Side-chain replacements in a minibinder against an Acetivibrio haloacid dehalogenase superfamily protein

The binder covers a mixed surface of helices and loops on its target, a haloacid dehalogenase superfamily protein (subfamily IA, variant 3) from Acetivibrio. Exposed leucine and tryptophan side chains lie on one side, and loops rich in aspartate and asparagine on the other. The binder has 77 residues and three helices, the first of which supplies much of the interface. All structures and binding effects described here are computed, not measured.

Target sequence: MDKKFEYIVFDLGGVMVELAAYEKMMEWMEHKITLEEFNKKWLLSNAVRSFESGKITPSEFANAIIEEFNLPVSEEEFIKGFMNFIKGFYDGMEDLLKKLSQNYTLACLSNTSELHWSKLCSEYDIESMIKHNFLSYKTGLNKPDKEAFLNVIRALGTEPDKILYFDDNQINVDAARQVGMEAYRVCGCEEVCRVLEELKII

Starting binder, the first lead: MKKLSEKEQYELFNFARSLVYYIAFIIKENKEDMSEDELYEEGLEDYKEYASKYDDDPDEDEVEDFFEEIFNFLMSQ

Computed backbone of the complex, before any changes:
């Protein structure tokens, strides 16, 4: 039949997968700085940006953050805590992905790290549900850079208007639209379902 | 600053993370064609527009101060 889209591409965090706030970091720092001061320091960390673009290893990342934030933990303790920021799929998301995969090719496009991806693979079996994964730490391409979206289009070998894209961040939605994808801002499984119903996909 | 719930803290952090990448992208795409002042003004206007979608009563000085810090950091790279 004449379906408009052939591919559905998802962001991970905030769309398919729930992430915890960085409360563990605040506990390790004994709340010596405010959350606002922590957030600023994290956002301006070269180690964080390098890790999400695949330029440093988990060990290098852990040791850089431990030193930068003066954390009273070992490398091993840090890595374990960092991986536990991943809380799993939102309720209903796994069933939705199974249903959609019957008629659509599913992919993800995410600014993410080796550690978070490894937990999604080992504990949540994400690769059994999503066959095409475009991950910043592997590609070196970060959203909202248009090359991150163009890489998806090229790899899938399709016209961009055949791609339905979901992201919880308007900046990324706008970037996807600029390269010709149909894109929507959604947070969690319920909002994904609402858009899919409006589009008569489900 | 008001005390934020765990969910609100995550949403703000996620937005701010995307903002850092966005400003870096704007700088990368336009640094040969635009002056630093033009990049700053364009980036700030875009940042304010996106920030308004997350906070309907923002402190304008705090929004500008945060953007300026990110911008100066990225320009120093």
């Amino acid at each position: 039949m004449d379906k408009k889209f052939e591919y559905i591409v998802f962001d991970l965090g905030g769309v398919m997968v729930e992430l915890a706030a960085y409360e563990k970091m605040m506990e390790w720092m004994e709340h010596k700085i405010t959350l606002e001061e922590f957030n600023k320091k994290w956002l301006l960390s070269n180690a964080v940006r390098s890790f999400e673009s695949g330029k440093i290893t988990p060990s290098e990342f852990a040791n850089a953050i431990i030193e930068e934030f003066n954390l009273p933990v070992s490398e091993e303790e840090f890595i374990k805590g960092f991986m536990n920021f991943i809380k799993g799929f939102y309720d209903g998301m796994e069933d939705l992905l199974k249903k959609l995969s019957q008629n659509y090719t599913l992919a993800c496009l995410s600014n993410t790290s080796e550690l978070h991806w490894s937990k999604l693979c080992s504990e949540y079996d994400i690769e059994s549900m999503i066959k095409h994964n475009f991950l910043s730490y592997k590609t070196g391409l970060n959203k909202p850079d248009k090359e991150a979206f163009l890489n998806v289009i090229r790899a899938l070998g399709t016209e961009p208007d055949k791609i339905l894209y979901f992201d919880d961040n308007q900046i990324n939605v706008d970037a996807a639209r600029q390269v010709g994808m149909e894109a929507y801002r959604v947070c969690g499984c319920e909002e994904v379902c609402r858009v899919l119903e409006e589009l008569k996909i489900i | 600053m008001k005390k934020l719930s765990e969910k609100e803290q995550y949403e703000l952090f996620n937005f701010a993370r995307s903002l850092v990448y966005y400003i870096a992208f704007i700088i990368k795409e336009n640094k040969e064609d635009m002056s630093e002042d033009e990049l700053y003004e364009e980036g700030l206007e875009d940042y304010k527009e996106y920030a308004s979608k997350y906070d309907d009563d923002p402190d304008e000085d705090e929004v500008e101060d945060f953007f300026e810090e990110i911008f100066n950091f990225l320009m120093s790279q």

Mutant 1. The model suggests that Y10Q leaves affinity for the target about where it was. Tyr10, in helix 1, hydrogen-bonds to the backbone of target Gly14 and rests against target Leu19. Glutamine only grazes that leucine, and the salt bridge from binder Lys28 to target Asp145 also disappears. These losses appear tolerable, but the lead is unchanged.

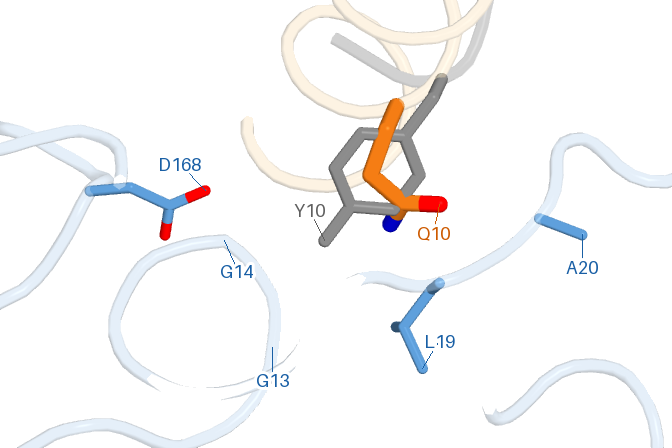
Y10Q near target Gly14, Leu19 and Asp168, with the old side chain gray, the new one orange and target residues blue. Each close-up shows one of several predicted models, with close polar atoms joined by dashes; some don't hold up in repeat predictions, and the text doesn't count them.

Mutant 2. In the D65R variant, predicted recognition of the target is intact. Neither aspartate nor arginine at this helix 3 position makes a lasting target contact, which probably explains why reversing the charge matters so little. Asp65 stays.

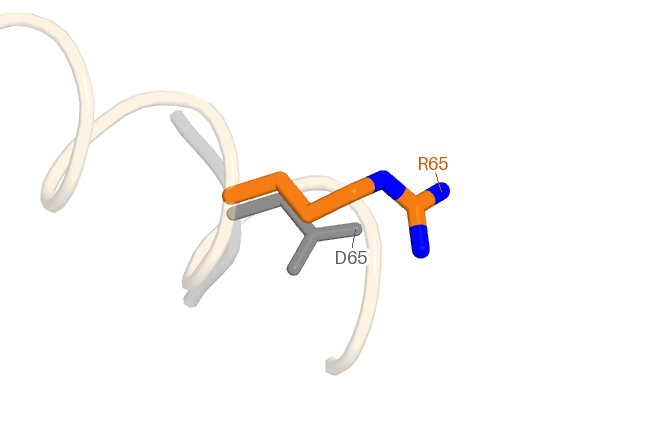
D65R, with no target residue close enough to be drawn.

Mutant 3. With R17Q, the binder is predicted to be on par with the current lead. Arg17, in helix 1, forms a salt bridge with target Glu52 and a hydrogen bond to the backbone of target Asn111. Glutamine instead hydrogen-bonds to Glu52 and leans against target Leu43, so a neutral polar group seems an adequate substitute. Arg17 is retained.

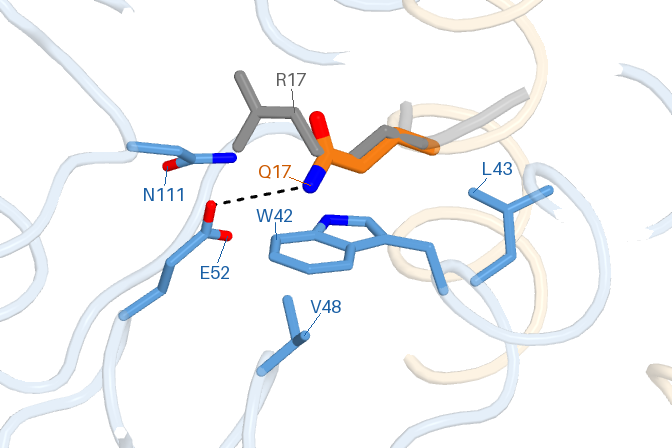
R17Q among target Trp42, Leu43, Glu52 and Asn111.

Mutant 4. E69R is expected to leave the stability of the complex essentially unchanged. Glu69, in helix 3, pairs with target Lys40 and touches target Leu44; arginine keeps only the leucine contact. Binder Ile70 and Phe73 gain contacts while binder Tyr50 and Lys53 lose some, possibly an even exchange. The replacement is dropped.

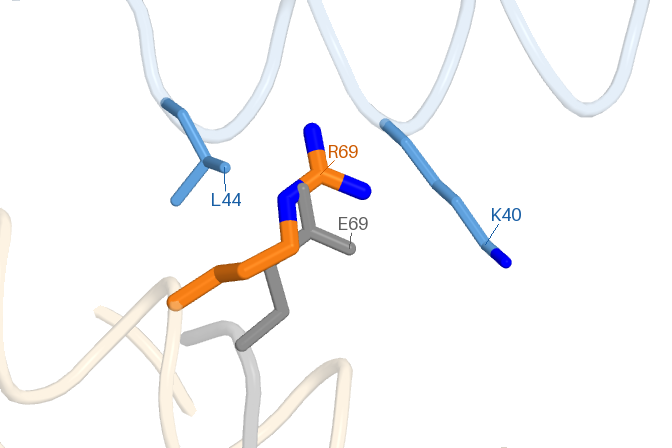
E69R beside target Lys40 and Leu44.

Mutant 5. The model suggests that E69D also leaves affinity about where it was. The shorter acid preserves the salt bridge with target Lys40 but no longer reaches target Leu44. Taken with the arginine result, this implies that position 69 is permissive. Glu69 stays.

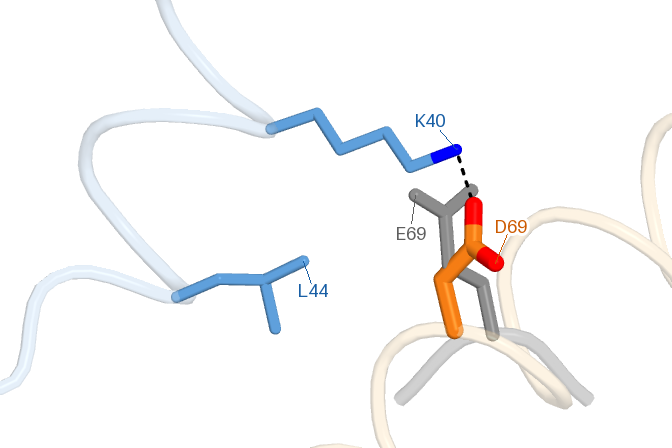
E69D beside target Lys40 and Leu44.

Mutant 6. In the double variant Y21D and Y50F, computed recognition is about the same. In helix 1, Tyr21 hydrogen-bonds to target Glu52 and contacts target Asn142, whereas aspartate merely brushes target Pro144, Asn169 and Ile171. In helix 2, Tyr50 lies against target Gln170, Ile171 and Asp174 and hydrogen-bonds to the last; phenylalanine retains only Ile171. The thinner contacts do not explain the level result, and neither replacement is kept.

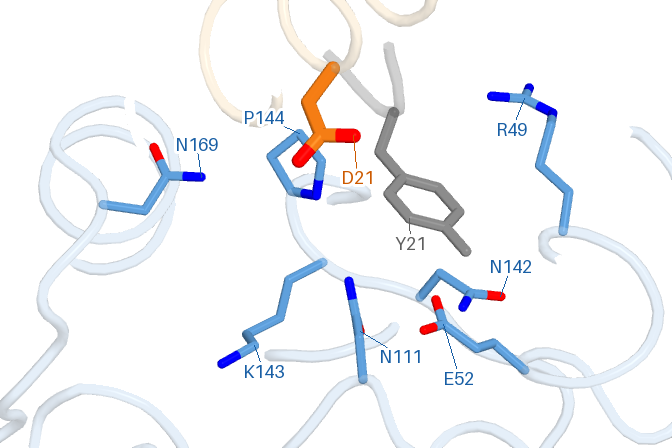
Y21D near target Glu52, Asn142, Pro144 and Asn169.

Mutant 7. With L19M, the binder is predicted to be tighter than the current lead. Binder Leu19, in helix 1, scarcely reaches target Ile171, but methionine settles against it. A longer, flexible nonpolar chain plausibly closes the gap. Elsewhere, binder Phe73 gains target Asn46 and binder Glu69 loses target Leu44. This mutant becomes the lead.

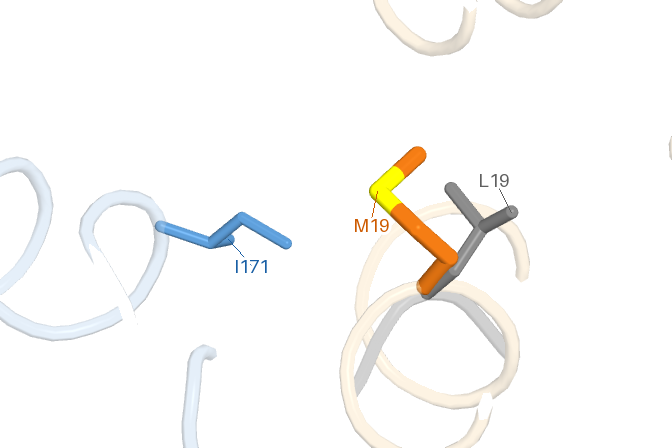
L19M beside target Ile171.

Mutant 8. Y50F, now made alone, is expected to weaken the complex. Removing the hydroxyl removes the hydrogen bond to target Asp174. The contact with target Gln170 goes too, as does that between binder Tyr54 and target Arg185, leaving the ring against target Ile171. The hydroxyl seems useful in this lead, although mutant 6 tolerated its loss alongside Y21D and before L19M. Tyr50 stays.

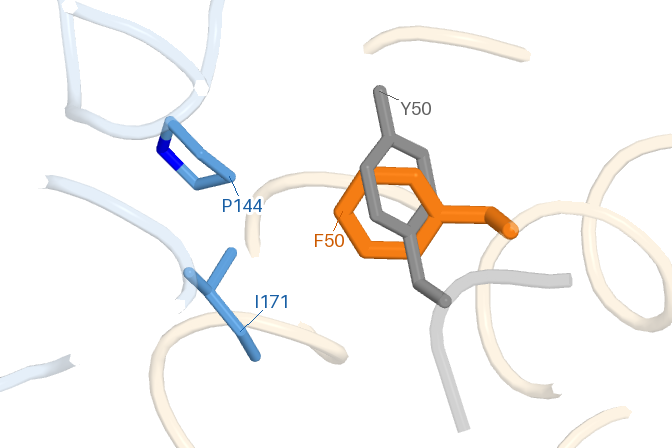
Y50F near target Pro144 and Ile171, with the old binder laid onto the new pose.

Mutant 9. The model suggests that F13W leaves affinity roughly unchanged. Phe13, in helix 1, nestles against target Asn39, Trp42 and Leu43. Tryptophan keeps these neighbors and adds target Tyr22. This largely hydrophobic patch apparently accepts either ring without rewarding the larger one, and Phe13 remains.

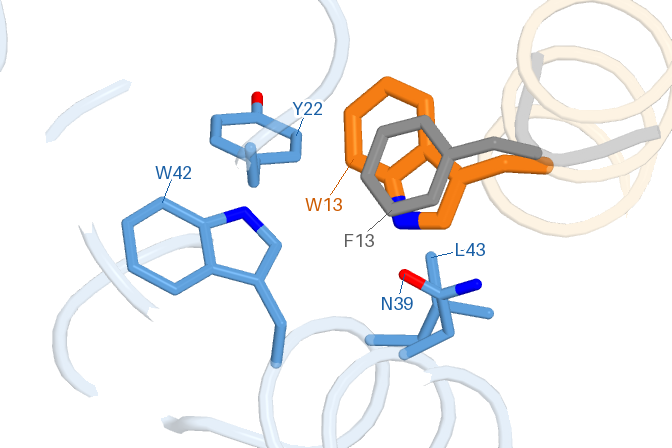
F13W among target Tyr22, Asn39, Trp42 and Leu43.

Mutant 10. In the K28P variant, predicted recognition is far poorer. Lys28, in helix 1, forms a salt bridge with target Asp145; with proline, the model cannot place the binder reliably. Mutant 1 lost the same bridge without evident cost, so the likelier cause is distortion of the helix by proline, which has no backbone amide hydrogen to donate. Lys28 is retained.

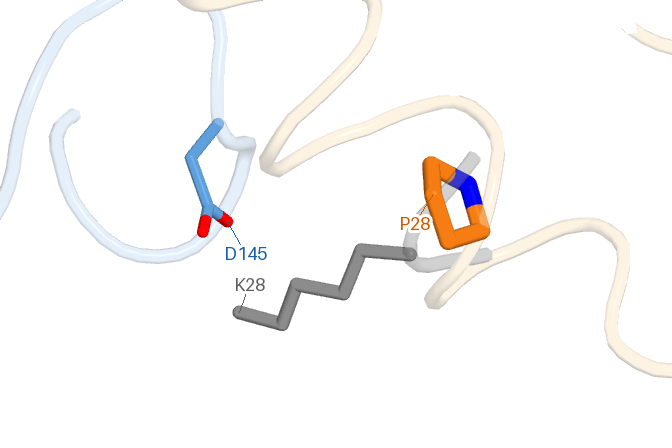
K28P near target Asp145, with the variant laid onto the earlier design's pose.

Mutant 11. With F66M, modelled binding is on par with the current lead. Phe66, in helix 3, lies against target Lys40 and Leu43, while methionine touches only the lysine. Either nonpolar group can cover a lysine's hydrocarbon stem, which may be enough here. Phe66 stays.

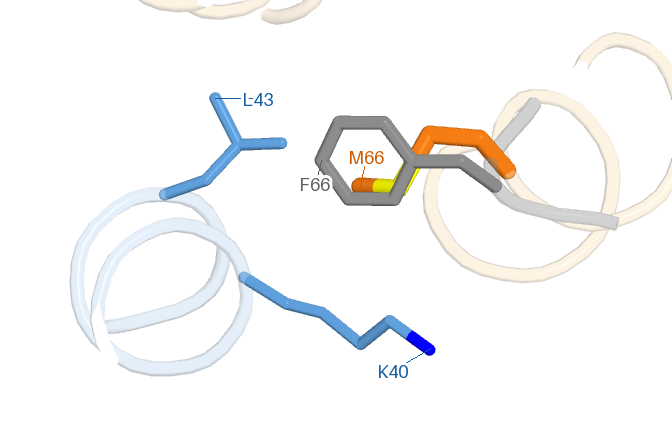
F66M beside target Lys40 and Leu43.

Mutant 12. Y50E is expected to weaken the complex. Glutamate holds none of the tyrosine's contacts with target Gln170, Ile171 and Asp174, and binder Tyr54 again loses target Arg185. An acid is probably a poor partner for both the nonpolar isoleucine and the like-charged aspartate. The replacement is discarded.

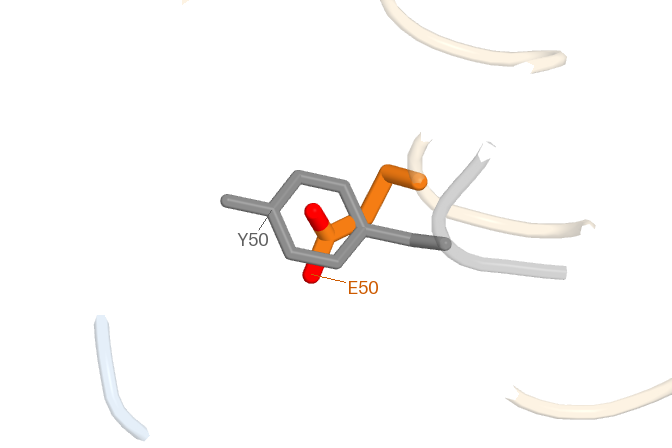
Y50E, with the old binder laid onto the new pose and no target residue close enough to be drawn.

Mutant 13. The model suggests that L74T leaves affinity about where it was. Leu74, in helix 3, only skims target Arg49, and the smaller threonine has no persistent partner. The position seems peripheral, and the lead is unchanged.

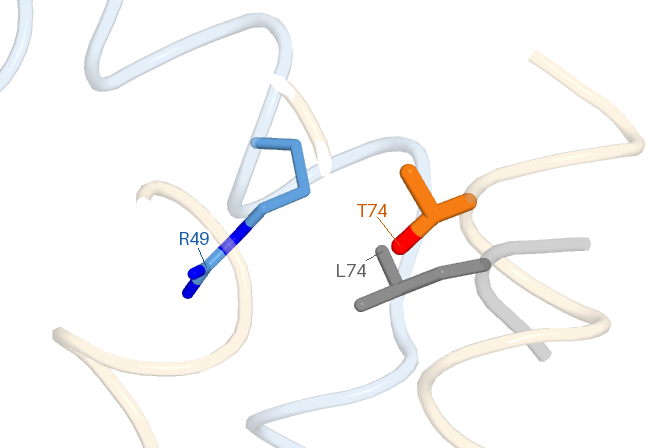
L74T near target Arg49.

Mutant 14. In the A16M variant, predicted recognition is far better. Ala16, in helix 1, hardly reaches target Leu43, whereas methionine extends along target Glu36, Asn39 and Lys40, and the binder shifts its position. Binder Glu6 now pairs with target Lys87, binder Gln9 meets target Leu35, and binder Tyr10 hydrogen-bonds to target Asp168. In exchange, binder Arg17 gives up its bonds to target Glu52 and Asn111, and binder Met19 leaves target Ile171. The gain probably reflects both the filled space and the new seating. This mutant becomes the lead.

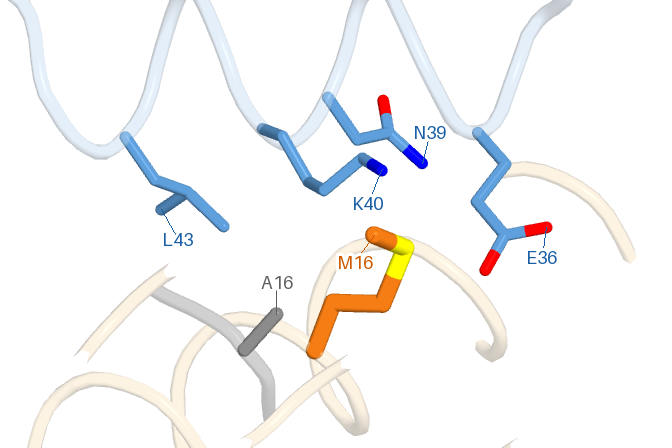
A16M among target Glu36, Asn39, Lys40 and Leu43.

Mutant 15. With Y10R and M16F together, the binder is predicted to be far looser than the current lead. Arg10 touches target Leu19 and bonds to its backbone, but lacks the tyrosine's contacts with target Gly14 and Asp168. Phe16 meets target Leu43 in place of Glu36, Asn39 and Lys40. The binder shifts again, restoring the salt bridge from its Arg17 to target Glu52 but losing that from its Glu6 to target Lys87. The pair seems to upset the seating that Met16 brought, though neither replacement can be blamed alone. Both are dropped.

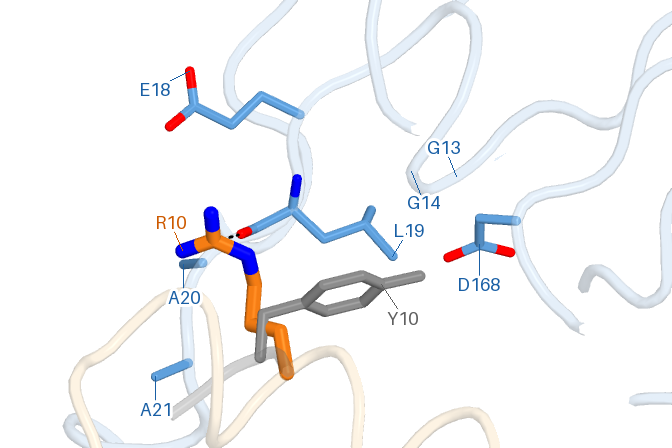
Y10R near target Gly14, Leu19 and Asp168.

Mutant 16. S18D and A24E, both in helix 1, are together expected to strengthen the complex. Ser18 hydrogen-bonds to target Asn169; aspartate instead lies against target Gln170 and Ile171 and bonds to their backbone, whose amide groups suit a carboxylate. Ala24 has no regular partner, while glutamate forms a salt bridge with target Arg49. Binder Asn14 and Arg17 also gain hydrogen bonds to target Asn169. Either replacement or both may be responsible, and both are kept.

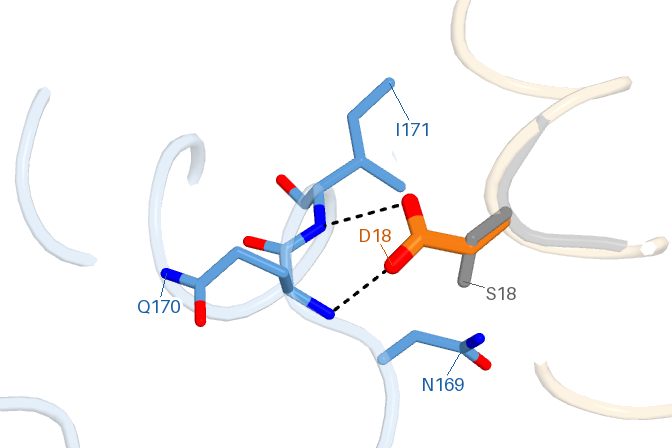
S18D beside target Asn169, Gln170 and Ile171.

The best design overall is mutant 16, carrying A16M, S18D, L19M and A24E. It is predicted to bind far better than the starting binder, and its interface is modelled with confidence.

Final sequence: MKKLSEKEQYELFNFMRDMVYYIEFIIKENKEDMSEDELYEEGLEDYKEYASKYDDDPDEDEVEDFFEEIFNFLMSQ

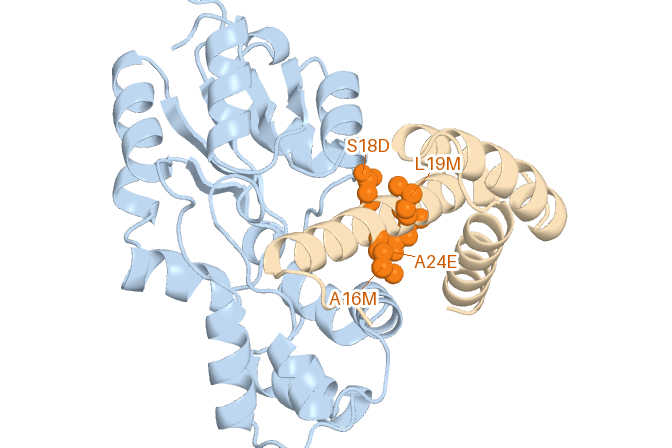
The whole final complex, with the target pale blue, the binder pale orange and side chains that differ from the start as orange spheres.

The predictions favor a binder whose first helix carries most of the interface. They favor flexible, nonpolar methionine at binder position 16, against target Glu36, Asn39 and Lys40, and an aromatic ring at 13, against target Trp42 and Leu43. Methionine at 19 helped when introduced, although its target contact later disappeared. On the polar side, binder Tyr10, Asn14 and Arg17 engage target Asp168 and Asn169. Acids at binder positions 18 and 24 are favored as a pair, facing the backbone of target Gln170 and Ile171 and the charge of target Arg49.

In helix 2, the predictions favor tyrosine at 50, which finally hydrogen-bonds to the backbone of target Ile171. Helix 3 covers target Lys40 and Leu44 and tolerated each replacement tried. The changes to avoid are proline at 28, glutamate or a lone phenylalanine replacement at 50, and arginine at 10 combined with phenylalanine at 16.